# Designing a nanobody against a Caulobacter STY0301 family protein

The target is an STY0301 family protein from Caulobacter, possibly a single domain of it.

Target sequence: MRRYLLSMIAVGTMMTATAAHAVQMSCPASQKSKALNAASLFDGPPEGMVELRPEEGKEKNGLLRTYWMLGDIHKAGRVPHLVCGYEDGGQVVMKLGKTVRACIRFVRTDKKGASSVFSVRCE

Starting nanobody, numbered sequentially along the chain: EVQLVESGGGLVQPGGSLRLSCAASGGTLSSSIVGWFRQAPGKEREFVAAILVSSGSTAYADSVKGRFTISADNSKNTAYLQMNSLKPEDTAVYYCAKYKFGGRYDWGQGTLVTVSS

Here is the predicted structure of the unmutated complex.
Amino acid sequence: MRRYLLSMIAVGTMMTATAAHAVQMSCPASQKSKALNAASLFDGPPEGMVELRPEEGKEKNGLLRTYWMLGDIHKAGRVPHLVCGYEDGGQVVMKLGKTVRACIRFVRTDKKGASSVFSVRCE
Amino acid sequence: EVQLVESGGGLVQPGGSLRLSCAASGGTLSSSIVGWFRQAPGKEREFVAAILVSSGSTAYADSVKGRFTISADNSKNTAYLQMNSLKPEDTAVYYCAKYKFGGRYDWGQGTLVTVSS
Repeated sequence: MRRYLLSMIAVGTMMTATAAHAVQMSCPASQKSKALNAASLFDGPPEGMVELRPEEGKEKNGLLRTYWMLGDIHKAGRVPHLVCGYEDGGQVVMKLGKTVRACIRFVRTDKKGASSVFSVRCE
Repeated sequence: EVQLVESGGGLVQPGGSLRLSCAASGGTLSSSIVGWFRQAPGKEREFVAAILVSSGSTAYADSVKGRFTISADNSKNTAYLQMNSLKPEDTAVYYCAKYKFGGRYDWGQGTLVTVSS
């Protein structure tokens, strides 16, 4: 399941509102004072163990965007779940409703090659 | 890295019951996805059951539904697998696992369950 998410919502003469995507869900940036550092997307509940591999998008200056398209999961009548991971090993699980079409995961890689997730936005 | 130690395996007759335990140290299970997997001789490791410890929500392989029950006790930092109505085909090494992102797990060393008359 591979797609680069590009969404155009605005129609009409007011093109200044181009491609605005309403963020419906996101991983909290911190939990119990620990920073977000990982995220995964599941087809169905996470205990069902159907983890989806994200697709790669643009990468520049150590910042990589990866993403999941959720349409096929919704069409199948299943519920995608986002799992956010934190520096202490804590996890937050969120159900993604039918209006959520994609999640974009932002990955930062430092100069030593270590990678971490710093943001996830679902729209 | 969390350390997981399974216990409770053994020899049991068909139709019998066993309760496996998975004790965790070096980290908590309370906000984790925890699973049981098994590997029979000559076969690949297969999913048995999992629990999202924070909600208590569970999932089971079809071959064990109605016979096995996964649970967790946060006060003991331990997950359990209650196995009832055991069959010879349940014979395997049973592994506890804690989910890590990207398809990875922390694994225990396994406990042997033998179901034989």

The structures and binding effects described here may be plausible, but all are computed and none has been measured.

## Step 1: G35D

The binder's G35, in CDR1, makes only glancing contact with the target's M49. With aspartate here, predicted affinity falls sharply.

The variant has no reliably modelled binding position, so its contacts are unknown. A likely problem is that a charged side chain now occupies a confined spot beside a hydrophobic methionine. The starting design remains the parent sequence.

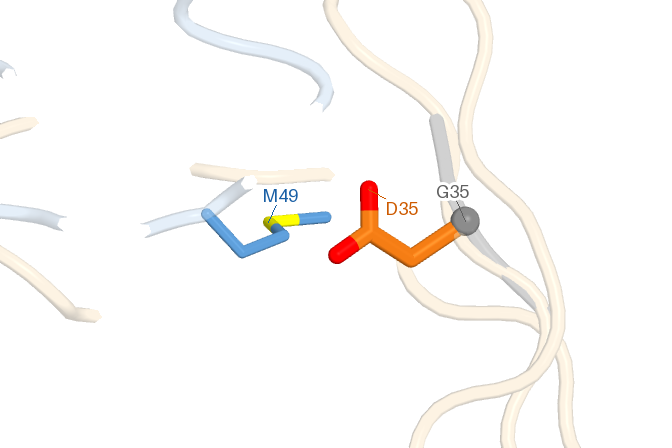
G35D, laid onto the parent's pose beside target M49, with the old side chain in gray, the new one in orange and target residues in blue. Here and below, any dashes link polar atoms that lie close in one sampled model; the discussion ignores those that don't recur across predictions.

## Step 2: G56S

G56, in the binder's CDR2, has no lasting contact with the target. Changing it to serine leaves predicted affinity essentially level.

The serine finds no partner either, which probably explains why it matters so little. The parent sequence keeps its glycine.

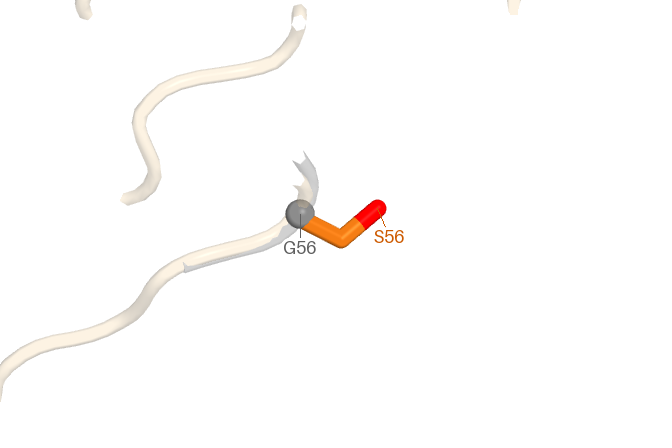
G56S, with no target residue near enough to be drawn.

## Step 3: S31T

The binder's S31, in CDR1, brushes the target's G90 and Q91. With threonine, the modelled interface is about as good as before.

T31 also grazes target G89, and binder I33 comes to rest against target M49. An extra methyl group seems too little to turn these light touches into a useful interaction, and the change is not adopted.

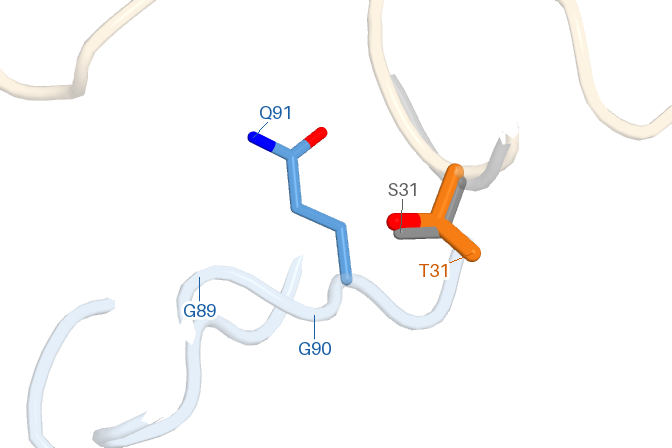
S31T near target G89, G90 and Q91.

## Step 4: F101Y

F101, in the binder's CDR3, lies across a patch of target strands formed by A38, A39, S40, V83, C84, G85 and Q91. Adding a hydroxyl to its ring makes little difference to predicted affinity.

Of that patch, Y101 keeps close contact only with A38. Meanwhile binder Y99 leans on target S40, and the backbone of binder K100 hydrogen-bonds to target Q91. These gains may offset the loss. F101 stays in the parent sequence.

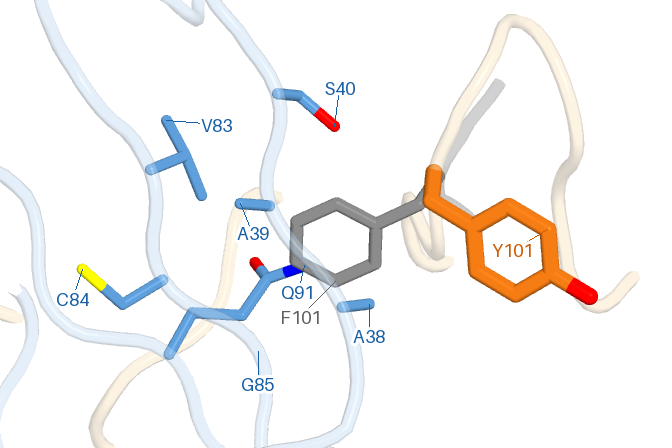
F101Y with target A38, A39, S40, V83, C84, G85 and Q91.

## Step 5: S31R

This change replaces the binder's S31, with its faint contacts to target G90 and Q91, by a long, positively charged arginine. Predicted affinity rises.

R31 forms a salt bridge with target D88 and lies along target K32 and G90, while its backbone hydrogen-bonds to the backbone of target Q91. These gains apparently outweigh both the like charge of K32 and a lost contact between binder F37 and target M49. The S31R variant becomes the parent sequence.

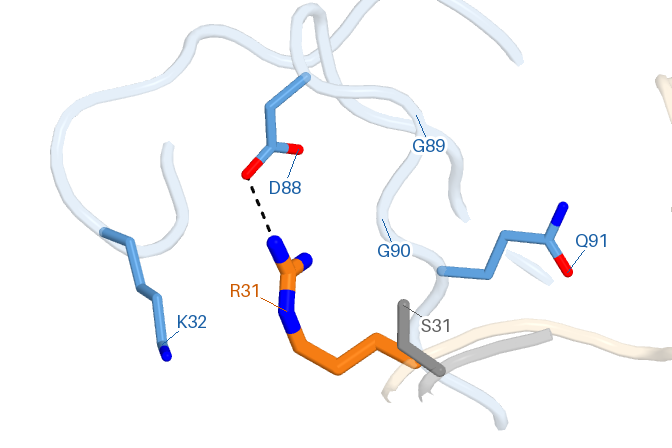
S31R among target K32, D88, G89, G90 and Q91.

## Step 6: R31Q

The binder's R31, paired with target D88 and touching K32, G90 and Q91, becomes a neutral glutamine. This variant is predicted to bind more weakly.

The glutamine hydrogen-bonds to the target's own Q31 and preserves the backbone bond to Q91, but the salt bridge is gone. So are hydrogen bonds the parent makes from the binder's I33 backbone to target Q91 and from binder K98 to the target's G89 backbone. The new polar contact seems a poor trade, and R31 is retained.

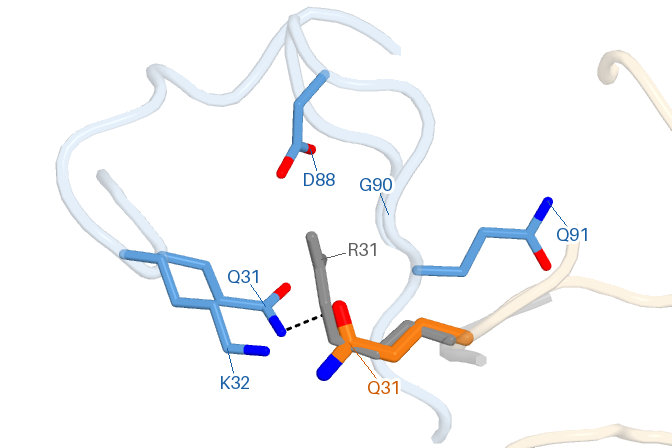
R31Q with target Q31, K32, D88, G90 and Q91.

## Step 7: R31D

Binder R31 sits between opposite charges on the target, D88 and K32. When aspartate reverses its charge, the modelled interface deteriorates.

D31 does form a salt bridge, now with K32, and it keeps the backbone bond to Q91. Salt bridges are therefore not interchangeable: the short aspartate loses arginine's packing along K32 and G90, and may be repelled by D88. The parent sequence is unchanged.

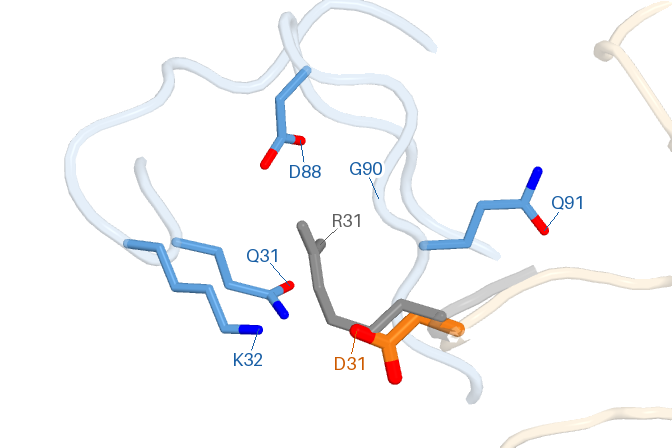
R31D with target Q31, K32, D88, G90 and Q91.

## Step 8: A59P

The binder's A59, in CDR2, rests against target E47, which belongs to a short helix. Proline brings a steep fall in predicted affinity.

No dependable pose emerges for this variant. Proline restricts the backbone and lacks an amide hydrogen, so it may distort the binder strand that faces E47. Alanine stays.

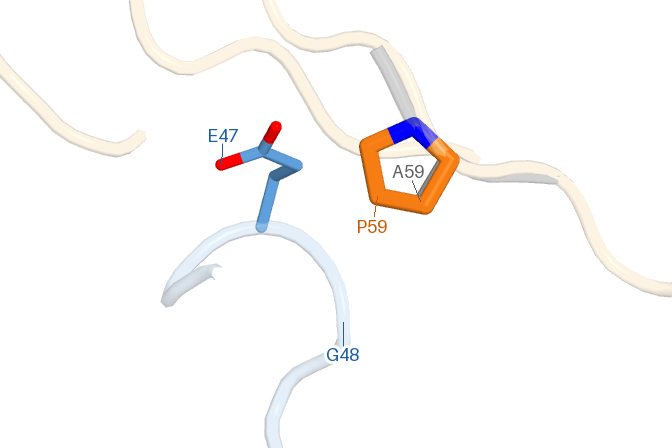
A59P, laid onto the parent's pose, beside target E47 and G48.

## Step 9: K98L

K98, in the binder's CDR3, hydrogen-bonds to the backbone of target G89. With leucine in its place, predicted affinity falls.

L98 has no persistent contact with the target, and a new bond from the binder's G102 backbone to target S40 does not make up for it. Leucine is shorter and its side chain cannot donate a hydrogen bond, which probably accounts for the loss. The change is discarded.

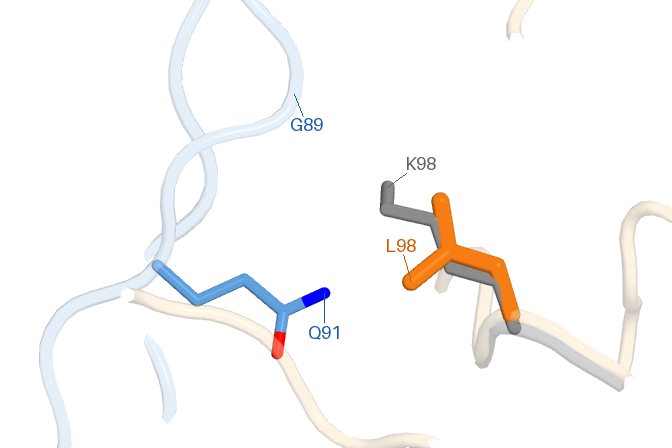
K98L near target G89 and Q91.

## Step 10: L52H

The binder's L52, in CDR2, makes a hydrophobic contact with target V93. The histidine variant is predicted to bind far more weakly.

H52 still touches V93, so the contacts alone do not explain the drop. A flat, polar ring may simply suit the valine less well than leucine does. The parent sequence keeps L52.

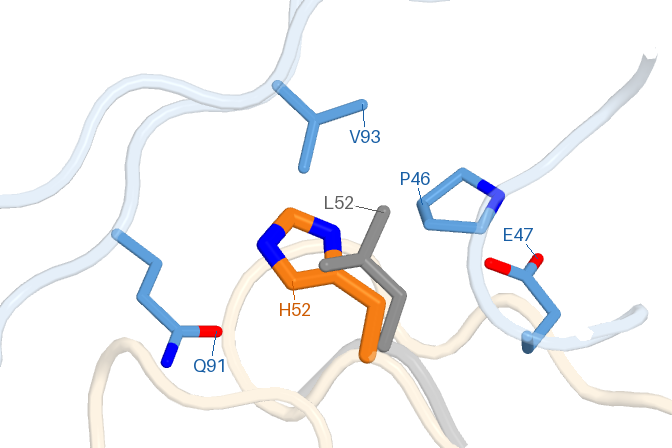
L52H with target P46, E47, Q91 and V93.

## Step 11: S57F

S57, also in the binder's CDR2, hydrogen-bonds to target E47. On changing it to phenylalanine, the modelled interface deteriorates badly.

The ring only skims E47, although the binder's G102 backbone gains a bond to target S40. A bulky nonpolar group is presumably a poor substitute for a small hydroxyl beside a glutamate. Serine is kept.

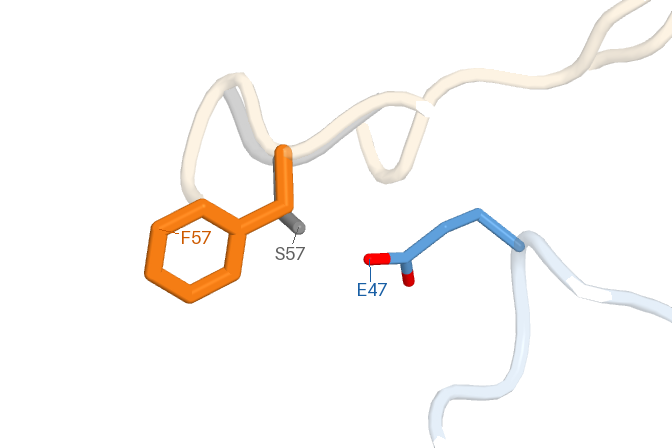
S57F beside target E47.

## Step 12: I33G

In the current parent, the binder's I33 in CDR1 nestles against target P46 and V83, and its backbone bonds to target Q91. Removing the side chain makes predicted affinity fall a long way.

The binder shifts on the target, leaving G33 in marginal contact with target E47 and M49. Binder R31 also loses its hold on target D88, G90 and Q91. This suggests that I33 both supplies hydrophobic packing and positions the rest of CDR1. It stays in the parent sequence.

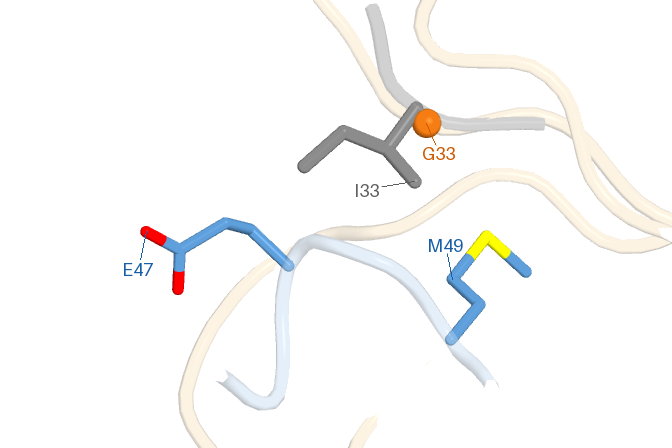
I33G near target E47 and M49, with the parent binder laid onto the new pose.

## Step 13: R31W

Tryptophan replaces the binder's R31, which pairs with target D88, lies along K32 and G90, and bonds to the Q91 backbone. Predicted affinity falls dramatically.

W31 still covers K32 and G90, and binder F37 regains target M49. However, the salt bridge, the backbone bond and the link from binder K98 to target G89 all disappear. Bulk alone seems unable to replace these polar interactions, so arginine remains.

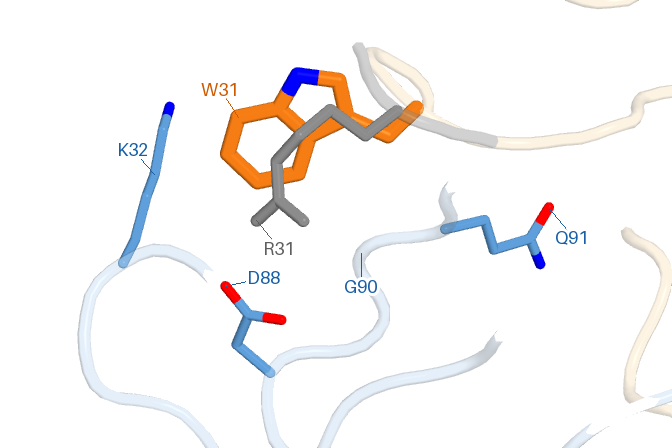
R31W with target K32, D88, G90 and Q91.

## Step 14: F101V

The binder's F101, spread over target A38 to S40, V83 to G85 and Q91, becomes a smaller valine. The result is predicted to bind much more weakly.

V101 retains much of the patch but no longer reaches V83 or C84, and the binder's G102 backbone swaps its bond from target E51 to S40. Tyrosine lost those same patch contacts in step 4 without a penalty, so their loss cannot be the whole explanation. An aromatic ring may be needed to fill this space and support the CDR3 loop. F101 is retained.

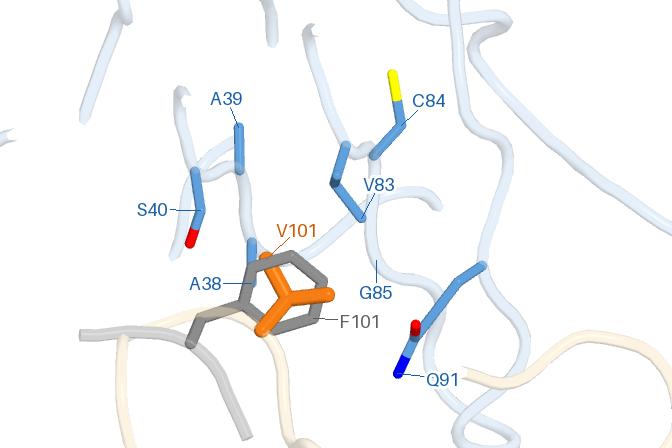
F101V with target A38, A39, S40, V83, C84, G85 and Q91.

## Step 15: R31I

Here the binder's R31, with its contacts to target K32, D88, G90 and Q91, gives way to a branched, nonpolar isoleucine. The modelled interface deteriorates severely.

I31 sits against target G89 and G90, and binder F37 again meets target M49, but arginine's polar interactions are lost. Binder I33 also lets go of target V83 and Q91, and binder K98 of target G89. As with tryptophan, a sizeable hydrophobic residue appears to unsettle the neighbouring hydrogen bonds. The parent sequence stands.

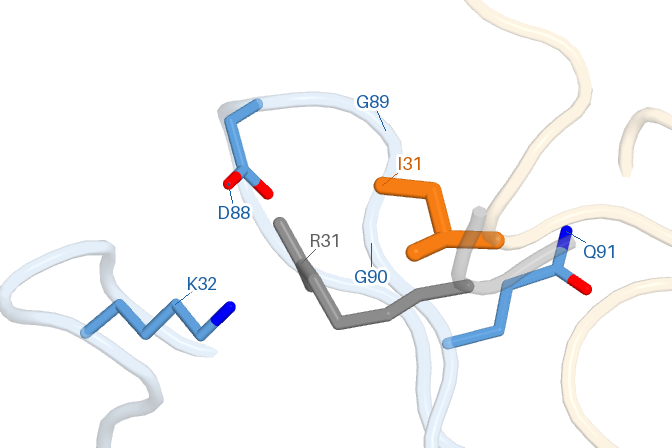
R31I with target K32, D88, G89, G90 and Q91.

## Step 16: S57N

The binder's S57, hydrogen-bonded to target E47, becomes asparagine. Predicted affinity falls.

Although N57 can donate hydrogen bonds, it merely grazes E47, and a restored contact between binder F37 and target M49 does not compensate. The penalty is milder than for phenylalanine, and together the results suggest that both small size and polarity matter here. S57 stays.

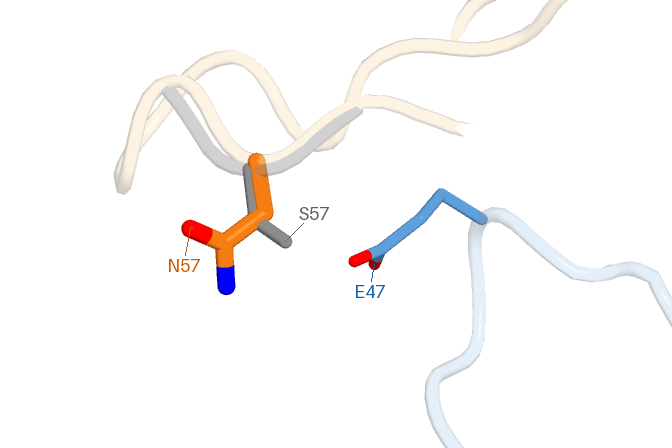
S57N beside target E47.

## Step 17: Y99W

Y99, in the binder's CDR3, hydrogen-bonds to target S40 and E51 and lies against F42 and E51, while its backbone bonds to Q91. With tryptophan, the design is predicted to bind more tightly.

W99 keeps a hydrogen bond to E51 and spreads over S40, F42, E51 and V83, giving up the bonds to S40 and Q91. Binder I33 trades target V83 and Q91 for F42 and M49, and the backbone of binder R31 still bonds to Q91, though no longer to its backbone. The larger ring probably fills this partly hydrophobic surface better while still offering the glutamate a donor. Y99W joins S31R in the parent sequence.

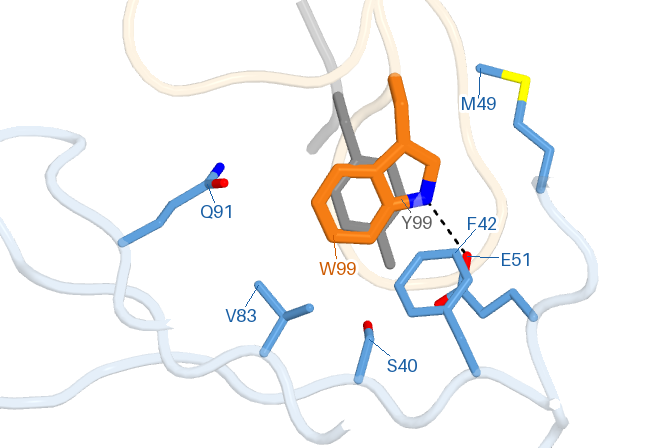
Y99W with target S40, F42, M49, E51, V83 and Q91.

## Step 18: I51D

The binder's I51, in CDR2, has only slight contact with target E47. Aspartate causes a large fall in predicted affinity.

This variant cannot be placed on the target with confidence. The isoleucine here usually points into a nanobody's core, so a charge could disturb CDR2 as well as repel E47. The change is not kept.

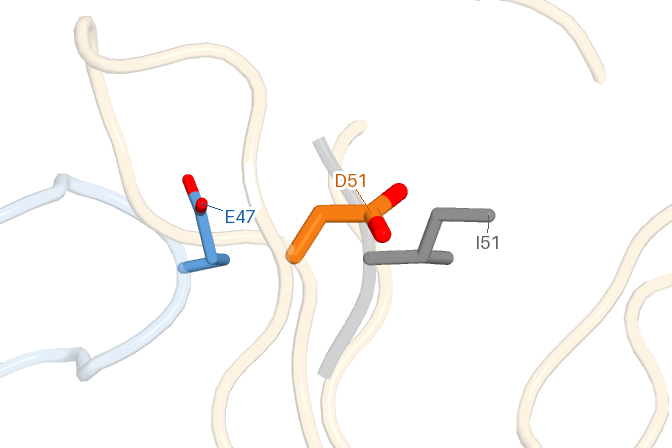
I51D, laid onto the parent's pose, near target E47.

## The final design

The best design overall is S31R/Y99W. Its interface is modelled with confidence, and it is predicted to bind far more tightly than the starting nanobody.

Final sequence: EVQLVESGGGLVQPGGSLRLSCAASGGTLSRSIVGWFRQAPGKEREFVAAILVSSGSTAYADSVKGRFTISADNSKNTAYLQMNSLKPEDTAVYYCAKWKFGGRYDWGQGTLVTVSS

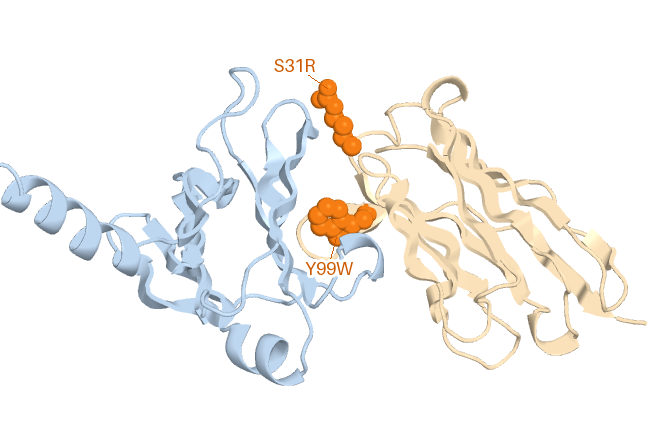
The final complex, with the target in pale blue, the binder in pale orange and the side chains changed by S31R/Y99W as orange spheres.

## What this target wants from a binder

The predictions favor aromatic rings in CDR3 against the target's strands. At binder position 99, tryptophan covers target F42 and V83 while bonding to E51. At 101, phenylalanine spans the patch around target A38 to S40 and V83 to G85; tyrosine is tolerated, but valine is not. The backbones of binder G102 and G103 add bonds to target E51.

At binder position 31, the predictions favor arginine, whose length and charge suit target D88 despite the nearby K32. Lysine at binder 98 is preferred to leucine, probably because it can reach the target's G89 backbone.

Around target P46 to M49, the models favor close packing. Binder I33 appears to anchor CDR1, while F37, F47, A50 and Y105 join it around target M49. Binder A50, L52 and A59 meet target E47 in the final model. Serine is the preferred residue at 57, although its bond to E47 is not evident in that model.

The changes to avoid, according to the predictions, are aspartate at binder positions 35 and 51, proline at 59, histidine at 52, glycine at 33, larger residues at 57 and bulky hydrophobic ones at 31. Even binder residues that hardly touch the target, such as G35 and I51, may have little freedom to change.